Client: The target is the Streptomyces mRNA interferase RelE/StbE, or possibly one domain of it: MATYEIRFVTEAARQRDSLPAGARRELEKALKEMKANPFKKGKKGSNEVWYWDFGSTGQIMYLVSNRIVTVTVLRLTYV

The starting design is a 68-residue minibinder: SFTFDAALAFMSILIKLVPDGKKASTMQKIIASLKEYAKKTPYKAQVELLIELFEAILEILIEKEENQ

Computed backbone of the complex, before any changes:
Amino acid sequence: MATYEIRFVTEAARQRDSLPAGARRELEKALKEMKANPFKKGKKGSNEVWYWDFGSTGQIMYLVSNRIVTVTVLRLTYV
Amino acid sequence: SFTFDAALAFMSILIKLVPDGKKASTMQKIIASLKEYAKKTPYKAQVELLIELFEAILEILIEKEENQ
């Protein structure tokens, strides 16, 4: 059973750190699920990019490498 | 941001136009060009963020081509 490592590119890490506490907690829930299975609630878009919703208004844009068992978060959005 | 979204849209178009089997090598050339531009531009920090994005996508493209 694989557990994926999560890494954030520089801008995505800044976005994560600026989230309000409630949105931050919803992100943490999504990341936990994503570590176990990054495909379960993900929607695949163009260019091998995946999208995963968190909370009521948030979205994670990410890549998945099965070779190195890593999720790379490219961008977070929330309203 | 608008600039980040525009960069992804542009990349999406380029990837669709490039034949399968050449996407990784084309991305490598684009990254090399961006690295040279970063040395000459007053916008080095912004260009380096774009390079980071493209290098992350490159890793996925290489993995996909190795599995073909």

Where does it sit?

Consultant: Binder helices 1 and 3 cover the target's strand residues M61, L63, L74 and R75. Around that patch they reach the target's V9 and T10, its N47–E48 loop and its S65–R67 stretch. All structures and binding effects here are model predictions, so experiments might show something different.

Client: What does I57Y do to the binder?

Consultant: It ranks better and becomes the parent sequence, the design that further edits are made on and compared with. In helix 3, I57 rests against target L63. Tyrosine keeps that contact and also reaches target N47, hydrogen bonding to its backbone. The spot seems to suit a nonpolar ring with a polar tip.

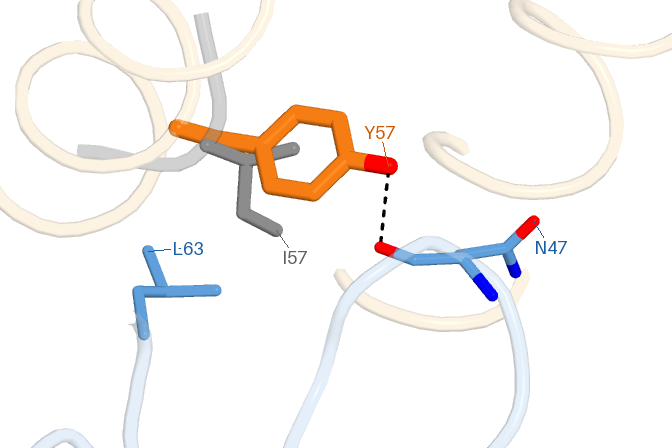
I57Y beside target N47 and L63, with the old side chain gray, the new one orange and target residues blue. Each close-up shows one of several predicted models, with close polar atoms joined by dashes; some don't hold up in repeat predictions, and the text doesn't count them.

Client: And I15N, in helix 1?

Consultant: Predicted affinity is far higher, and the edit is carried forward. Isoleucine only leans on target N47, whereas asparagine hydrogen bonds to it, while binder S12 gives up its own bond there. Pairing amide with amide probably suits this polar loop better than covering it with hydrocarbon.

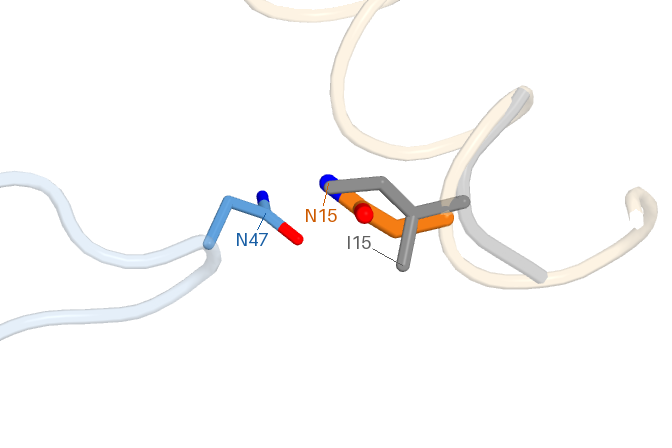
I15N with target N47.

Client: How does F4W fare?

Consultant: It is a poorer predicted binder, so F4 stays. From helix 1, either ring lies against target M61, L74 and R75. Tryptophan adds bulk without finding a new partner, and binder E59 loses touch with target I68. The larger ring may shift how the binder sits.

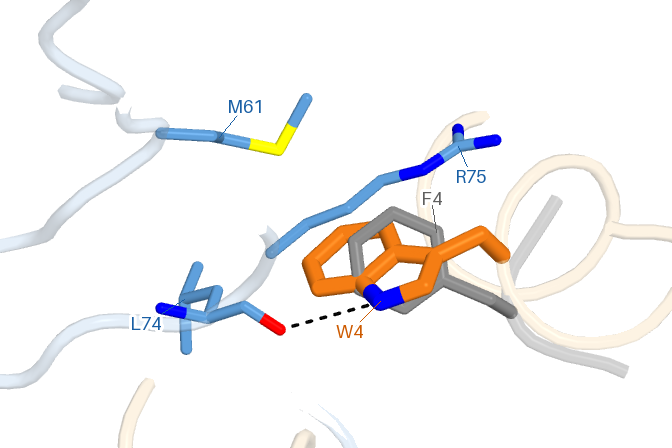
F4W with target M61, L74 and R75.

Client: What about E63Y/E66N, near the end of helix 3?

Consultant: That design ranks far worse and is dropped. Binder E63 hydrogen bonds to target S65 and to the backbone of target N66 and R67. Tyrosine lies against the loop without those bonds. Binder E66 only grazes target R67, and its replacement has no lasting contact. Lost hydrogen bonds or less negative charge near the arginine could be responsible, but this design cannot separate the edits.

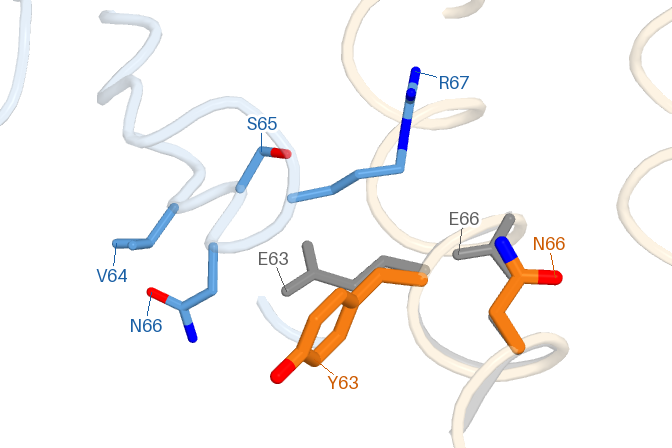
E63Y/E66N with target V64, S65, N66 and R67.

Client: What happens with E59Y?

Consultant: Predicted affinity is lower, so the parent sequence stands. In helix 3, E59 forms a salt bridge with target R67 and touches target I68. Tyrosine keeps only the I68 contact. Either the missing charge or the bulky ring could be the cost.

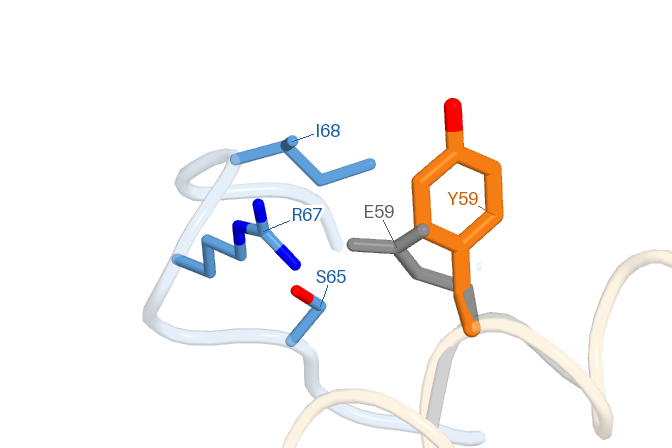
E59Y with target S65, R67 and I68.

Client: And E59L?

Consultant: It ranks about the same and is not adopted. Leucine also gives up the salt bridge, settling against target S65 and I68. Losing the bridge therefore seems insufficient to explain the tyrosine result, which more likely reflects the ring's size or shape.

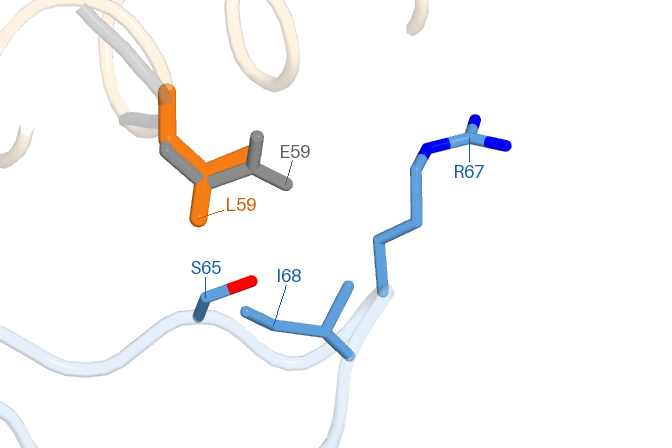
E59L with target S65, R67 and I68.

Client: How about F4V/L53I?

Consultant: This is a better predicted binder, and both edits join the parent sequence. In helix 1, V4 keeps target R75 but lets go of M61 and L74. In helix 3, position 53 trades target V9 for L74. Binder S1 also gains hydrogen bonds to target E11 and R75, although binder E63 loses its bond to target S65. A smaller residue 4 may let the N-terminus settle closer, but neither edit can take the credit alone.

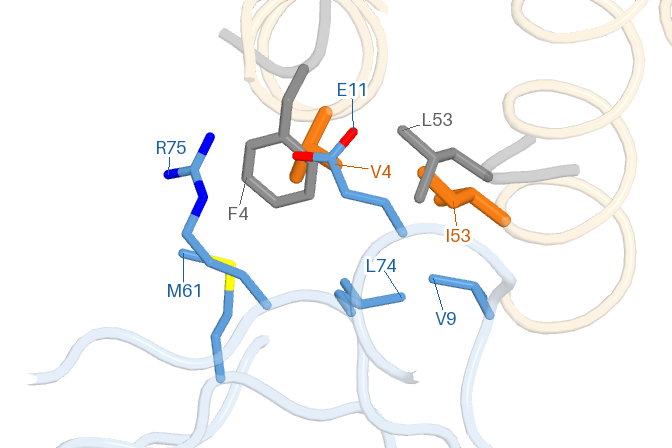
F4V/L53I with target V9, E11, M61, L74 and R75.

Client: What does E63F do?

Consultant: Predicted affinity is essentially unchanged, and the glutamate stays. Phenylalanine rests on target N66 and R67 instead of hydrogen bonding to their backbone. Those bonds look dispensable in this parent sequence, which cautions against blaming the E63Y/E66N result on position 63 alone.

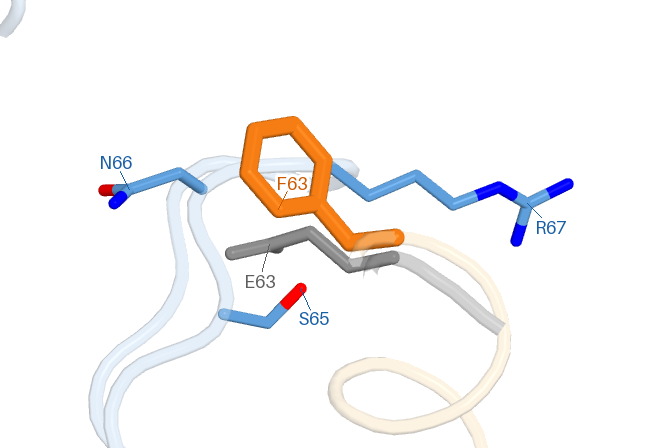
E63F with target S65, N66 and R67.

Client: And L8I/L49H?

Consultant: It is a far poorer predicted binder, so both leucines remain. In helix 1, position 8 touches target M61 either way. In helix 3, L49 lies against target V9 and E11, while histidine meets T10 instead, and binder S1 loses a hydrogen bond to target E11. A polar ring may fit this corner badly, though isoleucine's branching near the backbone could also disturb helix 1.

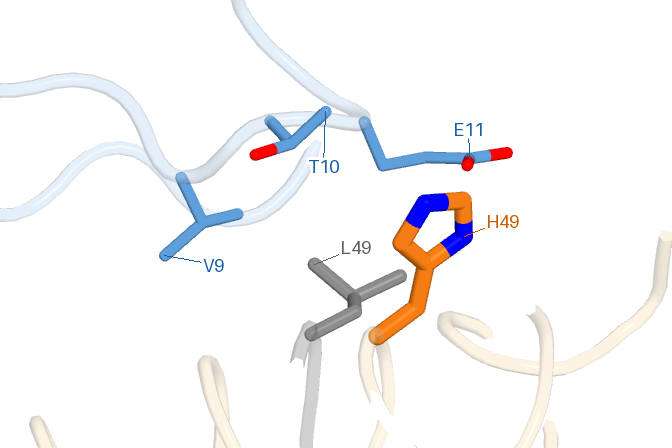
L49H with target V9, T10 and E11.

Client: What comes of M11F/Q28E?

Consultant: The ranking hardly moves, and neither edit is kept. From helix 1, M11 just brushes target N47 and V49, and phenylalanine makes fuller contact with N47 to no evident benefit. Position 28, in helix 2, has no lasting target contact with either side chain.

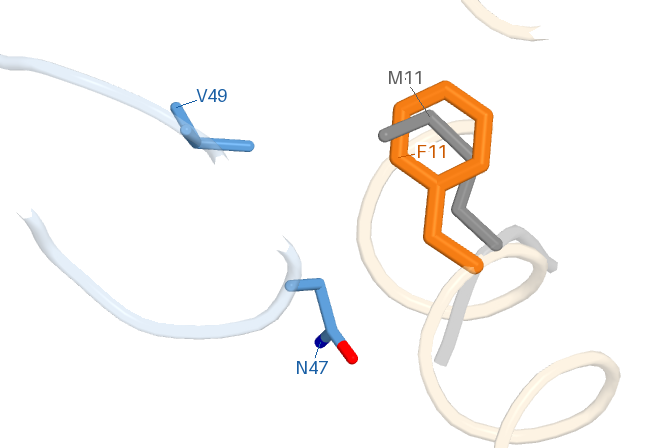
M11F with target N47 and V49.

Client: And its helix 1 neighbor, with S12H?

Consultant: That design ranks level with the parent sequence, which keeps serine. S12 scarcely reaches target N47, while histidine hydrogen bonds to it. Binder N15 already bonds to that residue, so another partner may add little.

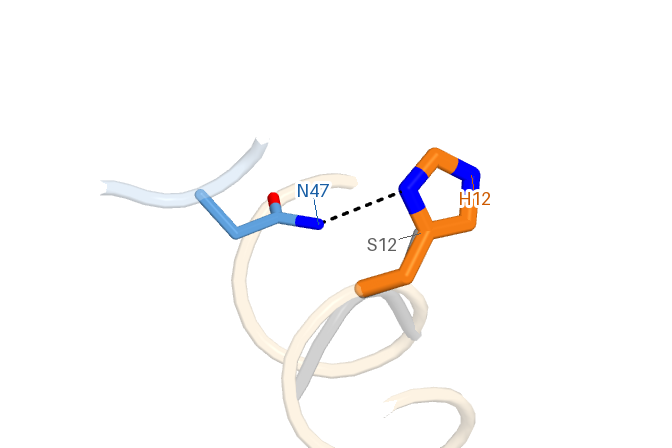
S12H with target N47.

Client: What about M27L?

Consultant: Predicted affinity stays about the same, and the edit is left out. Neither methionine nor leucine makes steady contact with the target from this helix 2 position, so a neutral outcome is plausible for such a conservative swap.

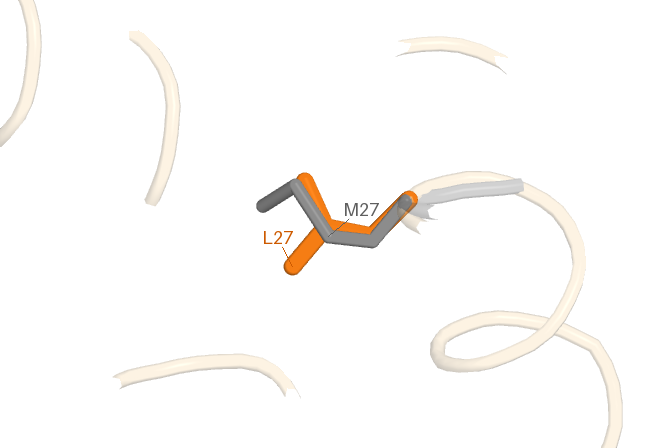
M27L, with no target residue close enough to be drawn.

Client: How does I62K do?

Consultant: It is neither a better nor a poorer predicted binder, so I62 stays. In helix 3, isoleucine lies along target R67. Lysine does too, though it brings positive charge close to the arginine. Binder E66 gains contact with target R67, which may offset the repulsion.

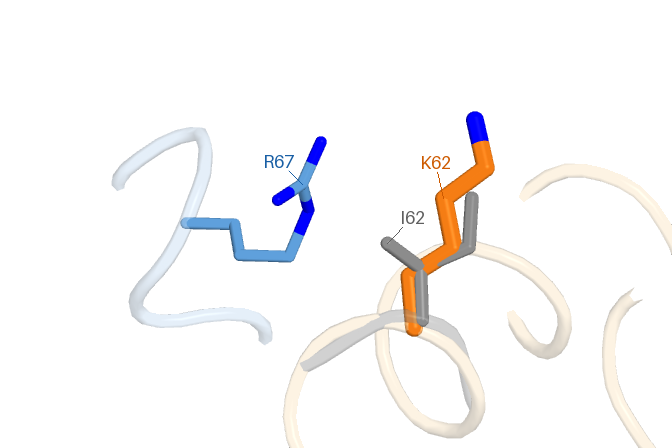
I62K with target R67.

Client: And S25E/I60V?

Consultant: The design ranks about equally and is not carried forward. Position 25, in helix 2, has no steady target partner before or after. In helix 3, I60 touches target E48, L63 and V64, while the shorter valine reaches only E48. Some trimming appears to be tolerated there.

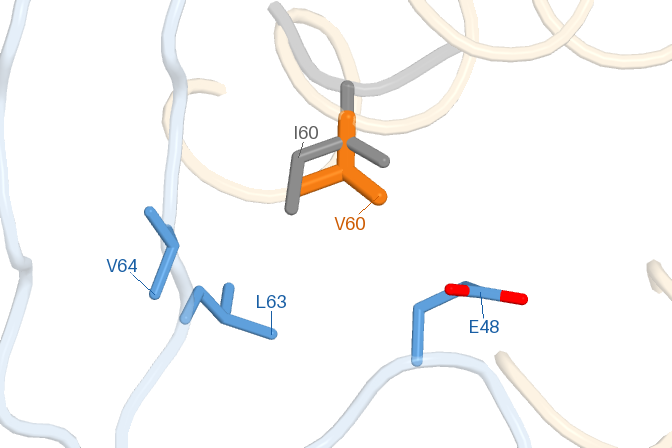
I60V with target E48, L63 and V64.

Client: What about I60Y/I62R?

Consultant: It ranks worse and is set aside. Tyrosine keeps only target E48, and arginine replaces a snug contact with target R67 by a nearby like charge. Binder K64 also loses its contact and salt bridge with target E48. Since valine at 60 and lysine at 62 are tolerated, tyrosine's bulk is a reasonable suspect, but the arginine cannot be cleared.

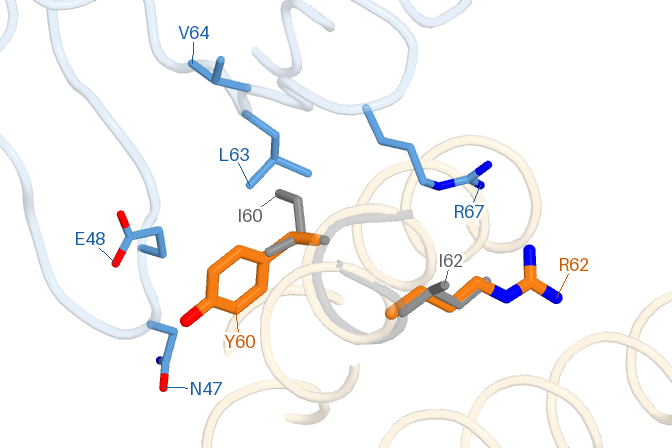
I60Y/I62R with target N47, E48, L63, V64 and R67.

Client: What does E52L do?

Consultant: Predicted affinity is lower, so E52 is retained. This helix 3 glutamate rests on target V9 and hydrogen bonds to both the side chain and backbone of target T10. Leucine's side chain cannot form those bonds and only skims both residues, which suggests that the carboxylate anchors this edge.

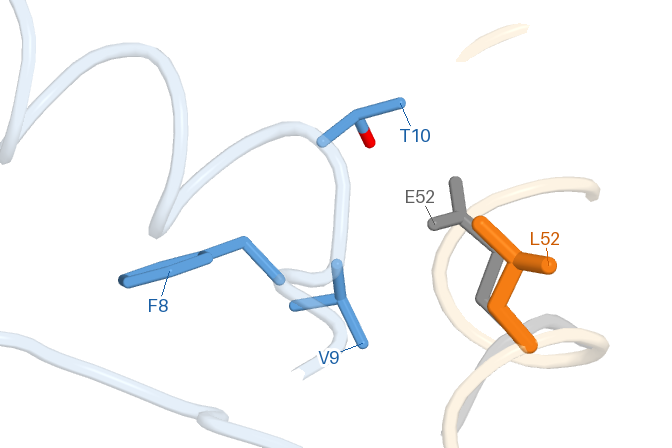
E52L with target F8, V9 and T10.

Client: And K64E?

Consultant: There is no real change in rank, and lysine stays. Late in helix 3, K64 forms a salt bridge with target E48, and glutamate puts a like charge there instead. Binder E63 regains its hydrogen bond to target S65, which may compensate, or the bridge may simply be worth little.

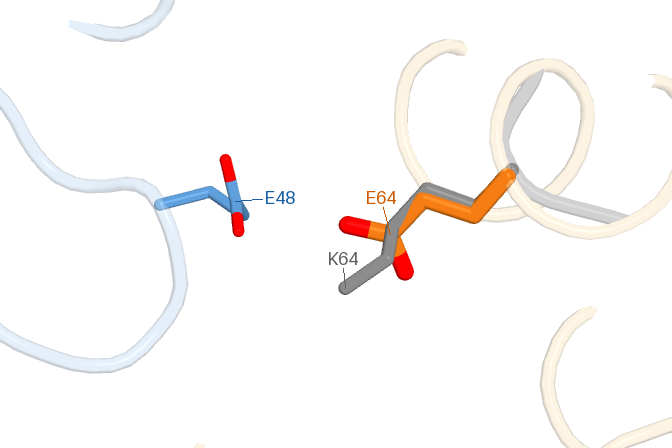
K64E with target E48.

Client: How does E52L/A56E fare?

Consultant: Predicted affinity is far lower, and neither edit is kept. L52 again lacks the bonds to target T10. In helix 3, A56 sits against target T72, and glutamate keeps that contact while adding a salt bridge to target R7. Binder S1 loses its backbone bond to target E11. The drop exceeds that of E52L alone, so glutamate at 56 seems costly in this pairing despite its bridge, perhaps through crowding.

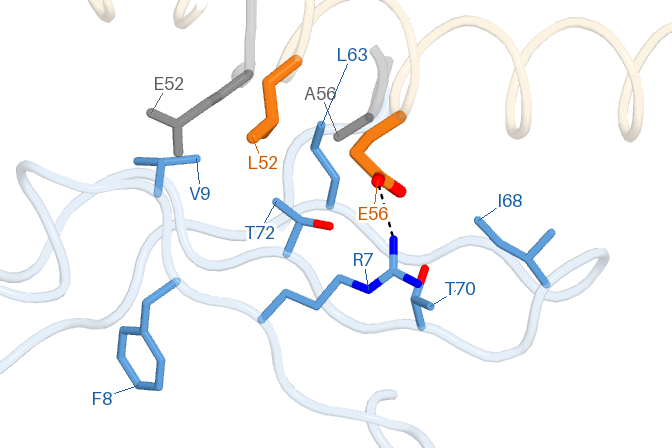
E52L/A56E with target R7, F8, V9, L63, I68, T70 and T72.

Client: Which design comes out on top?

Consultant: The one carrying F4V/I15N/L53I/I57Y. It ranks far better than the start, and its interface is predicted with confidence. Its sequence is: SFTVDAALAFMSILNKLVPDGKKASTMQKIIASLKEYAKKTPYKAQVELLIEIFEAYLEILIEKEENQ

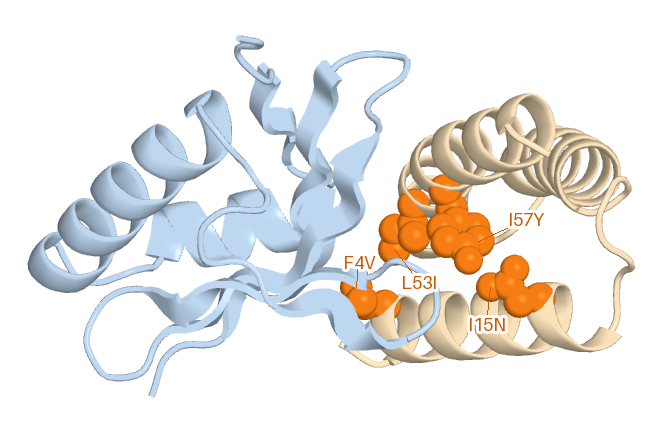
The whole final complex, with the target pale blue, the binder pale orange and side chains that differ from the start as orange spheres.

Client: So what does this target want from a binder?

Consultant: The predictions favor a nonpolar center edged with well-placed hydrogen bonds. The clearest gains come at target N47, from a small amide at binder position 15 and a tyrosine at 57, which also covers target L63. At another edge, they favor glutamate at binder 52 to bond with target T10.

Between these, binder V4, L8, L49, I53, A56 and I60 supply small to medium nonpolar side chains against the target's strands and neighboring residues, though the evidence for them comes mostly from paired edits. Binder D5 pairs with target R75, and binder E59 and E66 with target R67. A modelled salt bridge need not matter much, however, since those at binder 59 and 64 can go with little change in rank.

The predictions argue against tryptophan at binder 4, tyrosine at 59 and leucine at 52, and against the combinations E63Y/E66N, L8I/L49H, I60Y/I62R and E52L/A56E. They favor keeping the nonpolar side chains compact and giving target N47 and T10 polar partners.